# A minibinder against a putative toxin from Flavobacterium branchiophilum

The surface covered by this binder was mostly helical, with exposed phenylalanines among polar and charged side chains, and with a loop and strands alongside. It belonged to a putative toxin from Flavobacterium branchiophilum.

The target sequence, possibly one domain of the protein: MGMVESVVSSSNEARGAVNLSRTSQNIIRVSKFSEKTLESFKRGNVKEAENIAKNGESKNYRKFDAVDNKTGKSGKYIPDAFKDNVMIEYKHVEKLSLTKQLRYGLEVAKNLQKNPVLRVPQKIVGNLSKPLIESGWDIQY

The starting binder, with 74 residues and three helices: SEEEKEEWEELEYMIQKMAGPNWKEVMKEMREFAKELISDEDVGYSPSEVIKLLKEIFEQLFEEFEKEMEKLLQ

Folding the sequences together gives this model.
Amino acid sequence: MGMVESVVSSSNEARGAVNLSRTSQNIIRVSKFSEKTLESFKRGNVKEAENIAKNGESKNYRKFDAVDNKTGKSGKYIPDAFKDNVMIEYKHVEKLSLTKQLRYGLEVAKNLQKNPVLRVPQKIVGNLSKPLIESGWDIQY
Amino acid sequence: SEEEKEEWEELEYMIQKMAGPNWKEVMKEMREFAKELISDEDVGYSPSEVIKLLKEIFEQLFEEFEKEMEKLLQ
């Protein structure tokens, strides 16, 4: 329904009045939530971008299309950073497997002709799955 | 359901990437927002309606944020 509410027939005013009340209250709530959320995105990304820039890397915000070779499904992948011919993914976790998102990352790196680098804490070396180790990600500690 | 679980996981992934270090704060505020919609007797959203609304809201926010960051990066 792309048409403006103002053209709706008056024969549905009672039902329309209830819907308008629900919509008006939700517009305010959605606007407040949206403003807070966008500001949170900005605060978080400024700090992360500063840290990545200290490493001589470029923080990435773009979504890239990918197809999962395992399932054939399409999806989106967001690399954390780029530097020269390297596409970088940071993971701060206690263990890691070859997830759907990391499979998307391999396809994105291939399409961009960049080396996929995955940076993880050194302490999780024993907690990486065999599929991830054998995946093609260049795992750095 | 499995479909709803997968949709939630995908939304969480996008929030983690877009909010970075603030992602837990965003998740907390999202839960508070959902509670307000469900608990308001005059408004009366069901949980499934809230999930659908959240997906629509975040899809728009991701696009708006991406556009703003592209302007900064040129």

All structures, and all verdicts on whether binding rose, fell or held, were computed rather than measured. Each mutant was built from the best design so far, the current lead, and mutations always refer to the binder.

## Along the target's helical face

With Leu61→Phe/Glu64→Asp, predicted binding came out weaker than for the starting design. In helix 3, leucine had rested on target Ser34 and Thr37; phenylalanine shifted to Thr37 and Leu38. The shorter aspartate lost glutamate's contact with target Leu38. Either change could have been responsible.

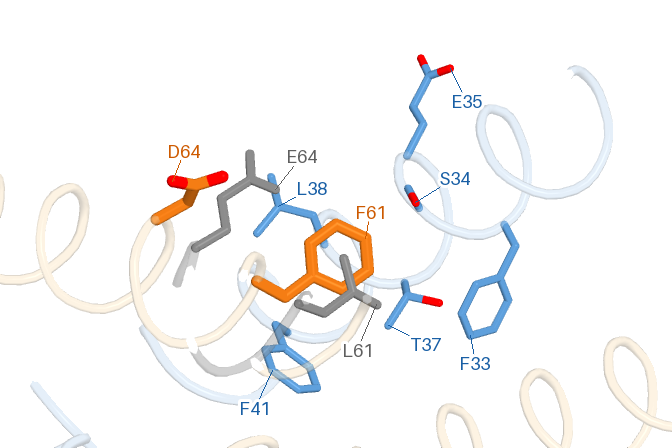
Leu61→Phe/Glu64→Asp near target Ser34, Thr37 and Leu38, with old side chains gray, new ones orange and target residues blue. Here and below, any dashes link polar atoms that lie close in one sampled model; the text counts only contacts that most of the models share.

The Glu29→Arg mutant was predicted to be the stronger binder and became the current lead. From helix 2, glutamate had only grazed target Phe33, Lys36 and Ser40. Arginine lay against the first two and hydrogen-bonded to target Thr37 and Ser40. Its long stem and hydrogen-donating tip apparently suited this mixed patch.

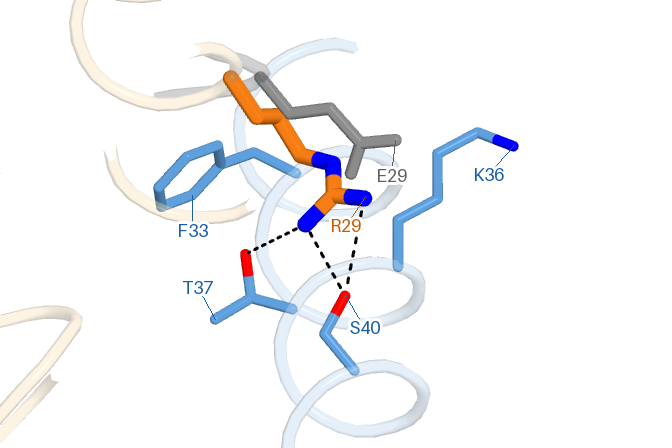
Glu29→Arg beside target Phe33, Lys36, Thr37 and Ser40.

Pro21→Ser/Glu64→Arg greatly enhanced modelled affinity, and both mutations were carried forward. The loop proline had touched target Gly44, Lys47 and His92; serine, which has a backbone NH and a hydroxyl, hydrogen-bonded to the Gly44 backbone. Position 64 traded contact with target Leu38 for a salt bridge to Glu35. Their contributions could not be separated.

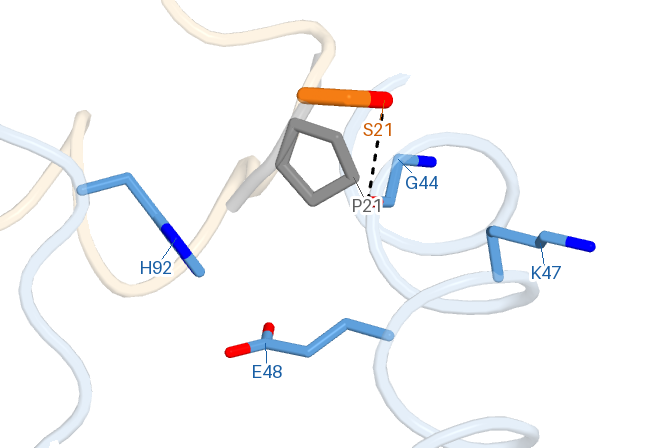
Pro21→Ser beside target Gly44, Lys47 and His92.

With Phe33→Leu/Phe58→Leu in place, the binder was expected to bind worse. Binder position 33 lost target Val30, while position 58 lost target Thr37 and Phe41. Both still reached the target's own Phe33, but the leucines probably covered this surface less fully than the rings.

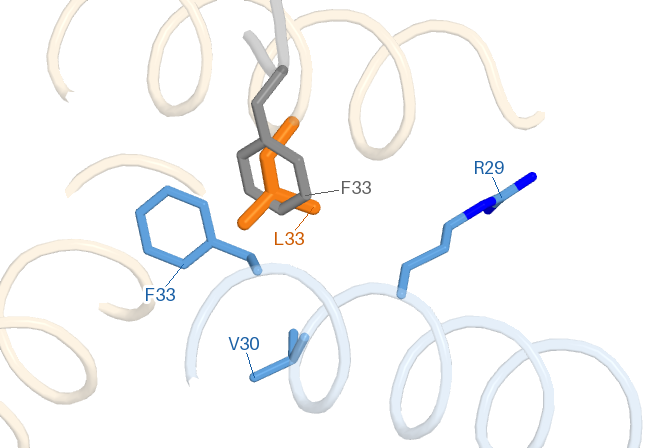
Binder Phe33→Leu against target Arg29, Val30 and Phe33.

## Around binder helix 1

With Ala19→Gly/Glu66→Lys, computed binding came out stronger, and this mutant became the current lead. Alanine had leaned on target Phe41, which glycine only brushed. In helix 3, position 66 exchanged a salt bridge to target Lys63 for packing against Tyr61. Binder Tyr13 also gained contacts with target Ile78 and Gln101, so the source of the benefit was unclear.

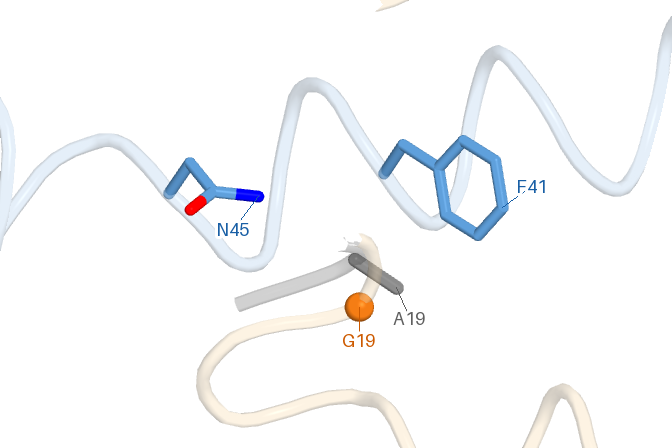
Ala19→Gly near target Phe41 and Asn45.

The Lys17→Asn mutant was predicted to be neither stronger nor weaker and was not kept. Asparagine lost the salt bridges to target Asp80 and Glu89 but preserved the packing and backbone hydrogen bond at Ile78. Perhaps those bridges mattered little, or new ones elsewhere compensated.

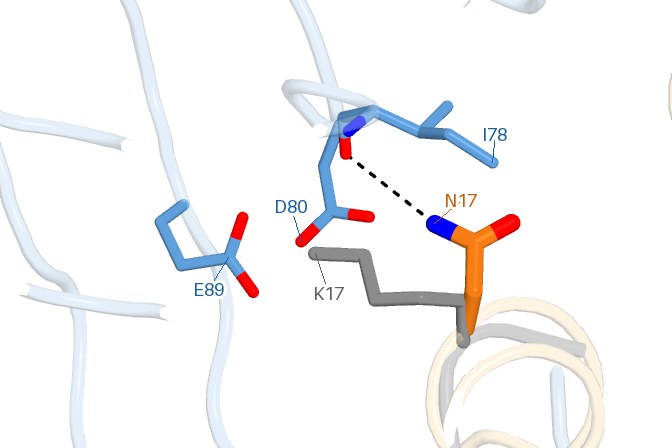
Lys17→Asn beside target Ile78, Asp80 and Glu89.

Met14→Ile/Arg64→Glu sharply reduced modelled affinity. Flexible methionine had reached target Lys63 and Ile78, whereas branched isoleucine found no lasting partner. The charge reversal at position 64 also removed the bridge to target Glu35, and either loss could have been costly.

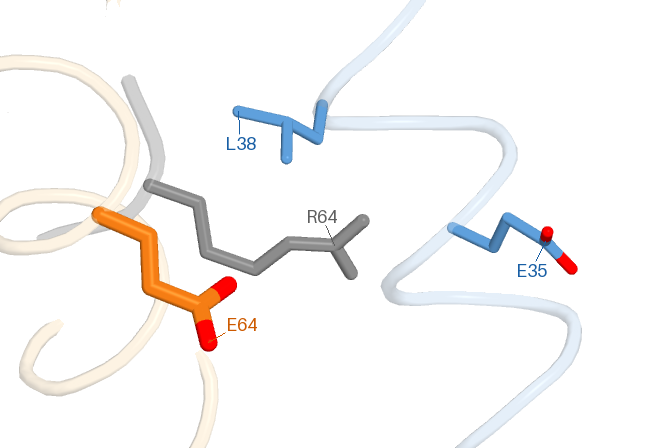
Arg64→Glu near target Glu35 and Leu38.

With Gly19→Thr in place, the prediction pointed to poorer binding. Threonine restored packing against target Phe41, yet binder Val26 lost that same ring and binder Asn22 stopped resting on target Ser40. Bulk at position 19 seemed to come at its neighbours' expense.

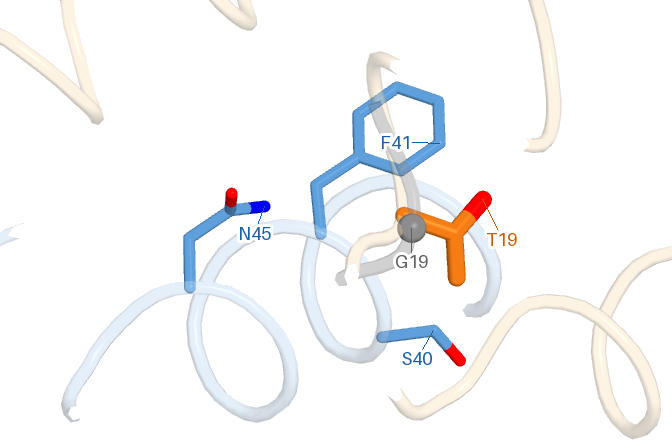
Gly19→Thr beside target Ser40, Phe41 and Asn45.

With Tyr13→Gln/Met18→Glu, predicted binding came out far weaker. Tyrosine had packed against target Tyr77, Ile78 and Gln101, hydrogen-bonding to the latter two, and methionine had covered target Phe41. The mutant could not be placed reliably, so its contacts were unknown. Losing a ring and bringing charge to a hydrophobic patch were both plausible causes.

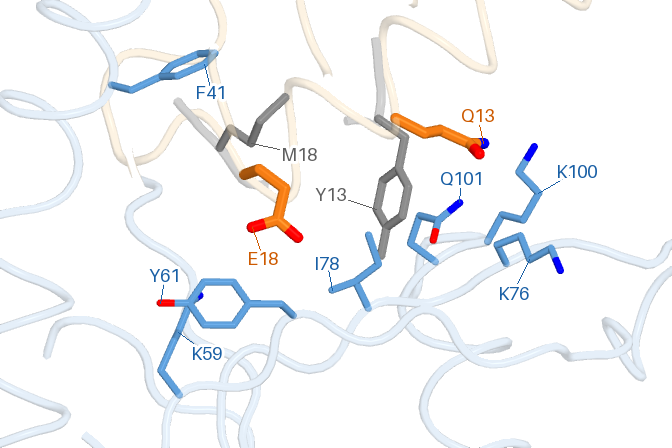
Tyr13→Gln/Met18→Glu laid onto the earlier design's pose, near target Phe41, Ile78 and Gln101.

## From target Arg22 to Phe41 and its surroundings

The Val43→Leu/Tyr45→Leu mutant was much the weaker binder in the calculation. Both original loop residues had lain against target Arg22. Binder Leu43 merely skimmed target Asn26 and Arg29, and binder Leu45 held no persistent contact, suggesting that this loop needed shape as well as hydrophobicity.

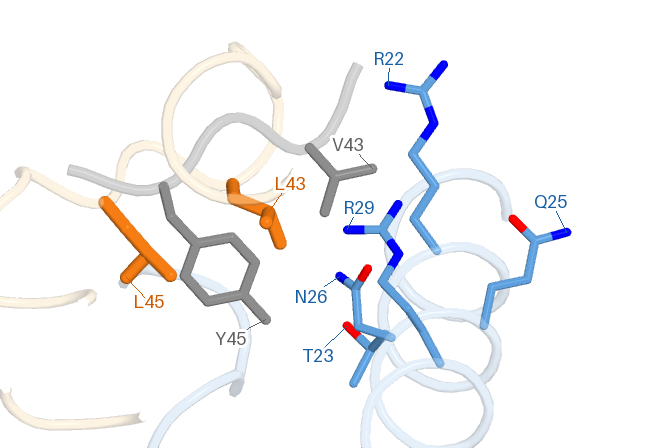
Val43→Leu/Tyr45→Leu near target Arg22, Asn26 and Arg29.

Arg29→Leu caused a large drop in predicted affinity. Leucine retained the packing against target Phe33 and Lys36 but could not hydrogen-bond to Thr37, Ser40 or the Lys36 backbone. Since glutamate had also fared worse here, the site appeared to reward long-reaching hydrogen-bond donors.

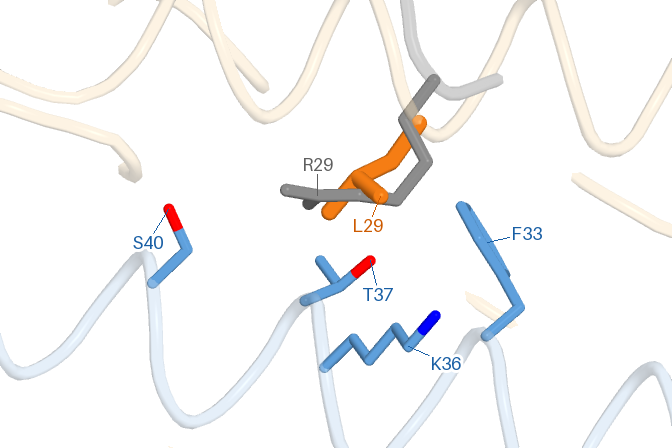
Binder Arg29→Leu beside target Phe33, Lys36, Thr37 and Ser40.

With Arg64→His/Met69→Leu in helix 3, the binder was expected to bind far worse. Histidine kept target Leu38 but lost the Glu35 salt bridge. Leucine kept target Lys59 and Tyr61 but lost Asn45 and Ala49. Shorter reach may have hurt at either position.

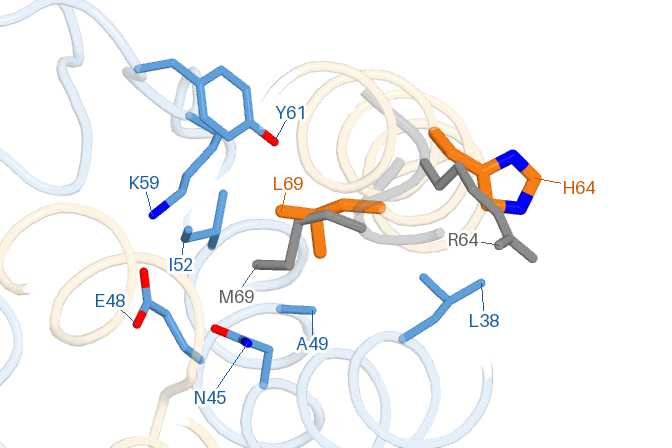
Arg64→His/Met69→Leu near target Leu38, Asn45, Ala49 and Tyr61.

With Met18→Ile/Leu37→Lys, computed binding came out much weaker. Isoleucine preserved methionine's contacts with target Phe41 and Asn45. In helix 2, where leucine had hardly engaged, lysine hydrogen-bonded to target Asn26 but brought positive charge near target Arg29. Repulsion may have contributed, as may the hydrogen bonds that the binder's own Arg29 lost.

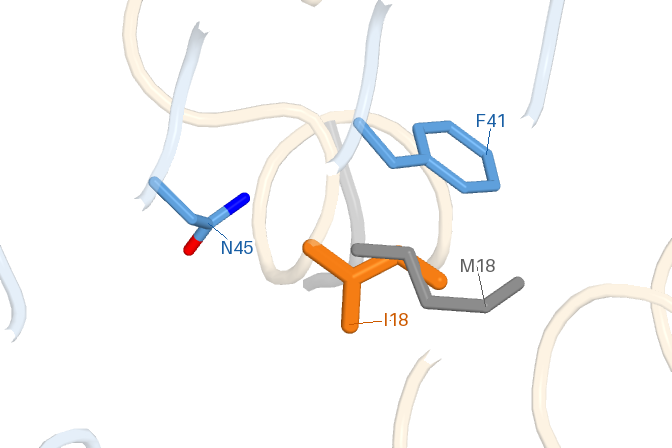
Met18→Ile beside target Phe41 and Asn45.

The Leu61→Met mutant was predicted to match the current lead, which stayed in place. Methionine met the same target residues as leucine: Ser34, Thr37 and Phe41. Either aliphatic side chain seemed to fit.

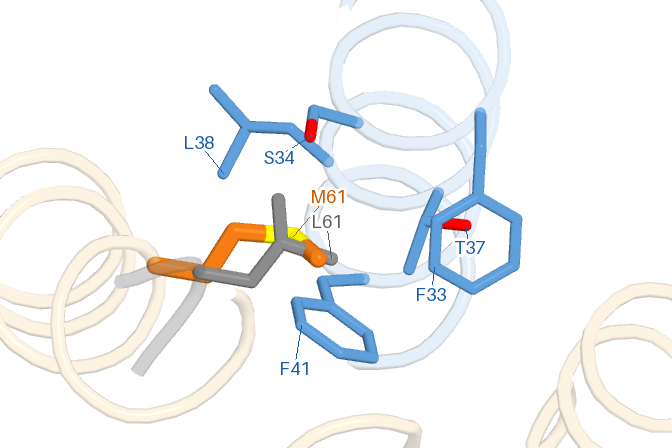
Leu61→Met against target Ser34, Thr37 and Phe41.

## The flank with target Lys100, Tyr61 and Ile78

Glu9→Asp was neutral for modelled affinity and was not retained. This helix 1 glutamate had scarcely reached target Lys100, and aspartate made no stable contact, so there was probably little to lose.

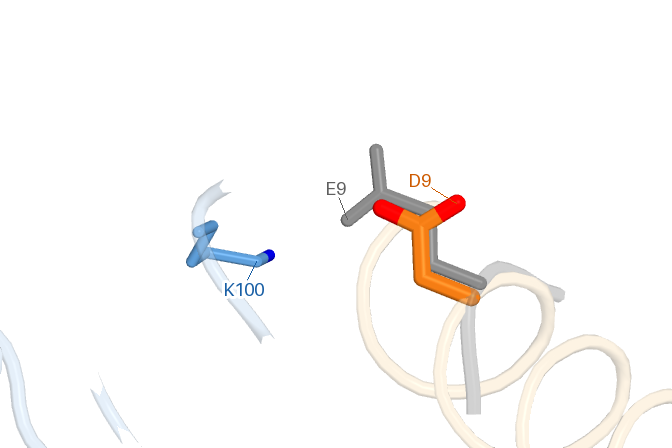
Glu9→Asp near target Lys100.

With Lys66→Thr/Glu70→Ser in place, the prediction indicated far poorer binding. Near the end of helix 3, lysine had lain against target Tyr61 while glutamate hydrogen-bonded to it. Threonine only grazed the ring and serine lost touch, suggesting that the replacements were too short.

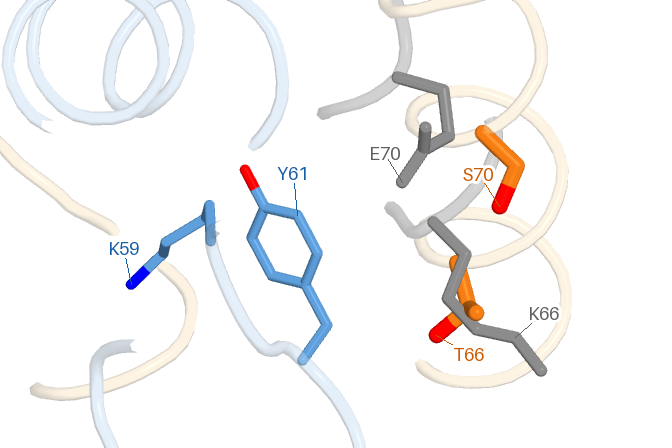
Lys66→Thr/Glu70→Ser near target Lys59 and Tyr61.

With Lys17→Leu/Gly20→Leu, predicted binding came out far weaker. Binder Leu17 touched target Ile78 and Gln101 but lost the salt bridges and, unlike the earlier asparagine, the hydrogen bond to the Ile78 backbone. Binder Tyr13 also lost its hydrogen bonds. Position 20 remained barely in contact, although replacing a loop glycine could have strained the backbone.

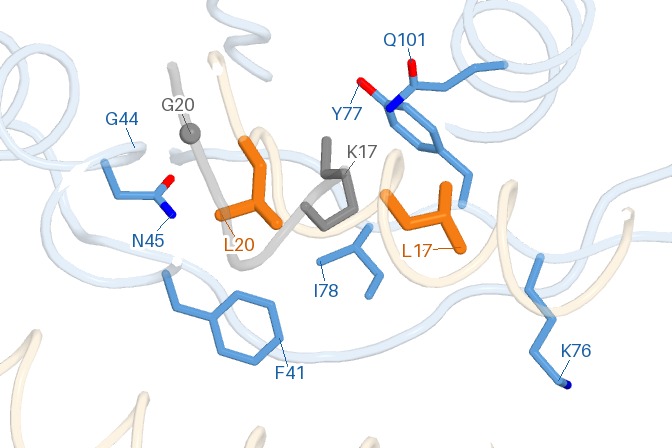
Lys17→Leu/Gly20→Leu near target Asn45, Ile78 and Gln101.

## The whole interface

The best design carried Pro21→Ser/Glu64→Arg and Ala19→Gly/Glu66→Lys on top of Glu29→Arg. It was predicted to bind far better than the starting design, with a confidently modelled interface.

Its sequence: SEEEKEEWEELEYMIQKMGGSNWKEVMKRMREFAKELISDEDVGYSPSEVIKLLKEIFEQLFERFKKEMEKLLQ

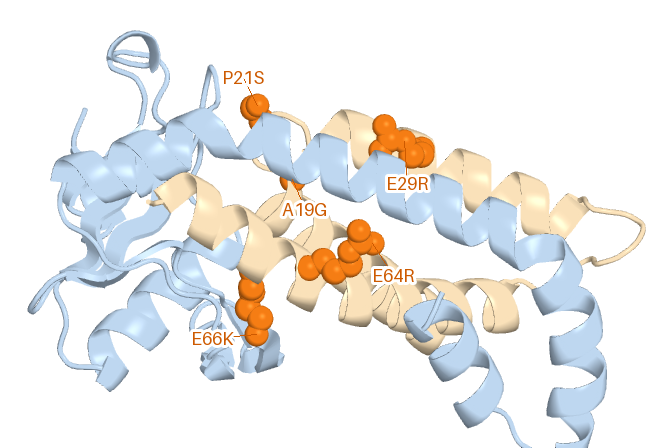
The final complex, with the target pale blue, the binder pale orange and side chains that differ from the start as orange spheres.

So what did this target want? The predictions favored a hydrophobic centre over target Phe33 and Phe41, with aromatic rings at binder positions 33 and 58, methionine at 18, and leucine or methionine at 61. The clearest single preference was arginine at binder position 29, which combined packing with hydrogen bonds. Glycine did better than threonine at position 19.

Around that centre, the evidence came mostly from paired mutations. It favored binder Ser21 against the target backbone, binder Arg64 opposite target Glu35, and long side chains at binder positions 66, 69 and 70 around target Tyr61. Binder Val43 and Tyr45 covered target Arg22. Target Ile78 was best served by binder Tyr13, Met14 and a hydrogen-bond donor at 17, either lysine or asparagine.

The predictions generally disfavored shrinking side chains that already reached the target, replacing hydrogen-bond donors with leucine, and placing charges beside like charges or against the hydrophobic centre.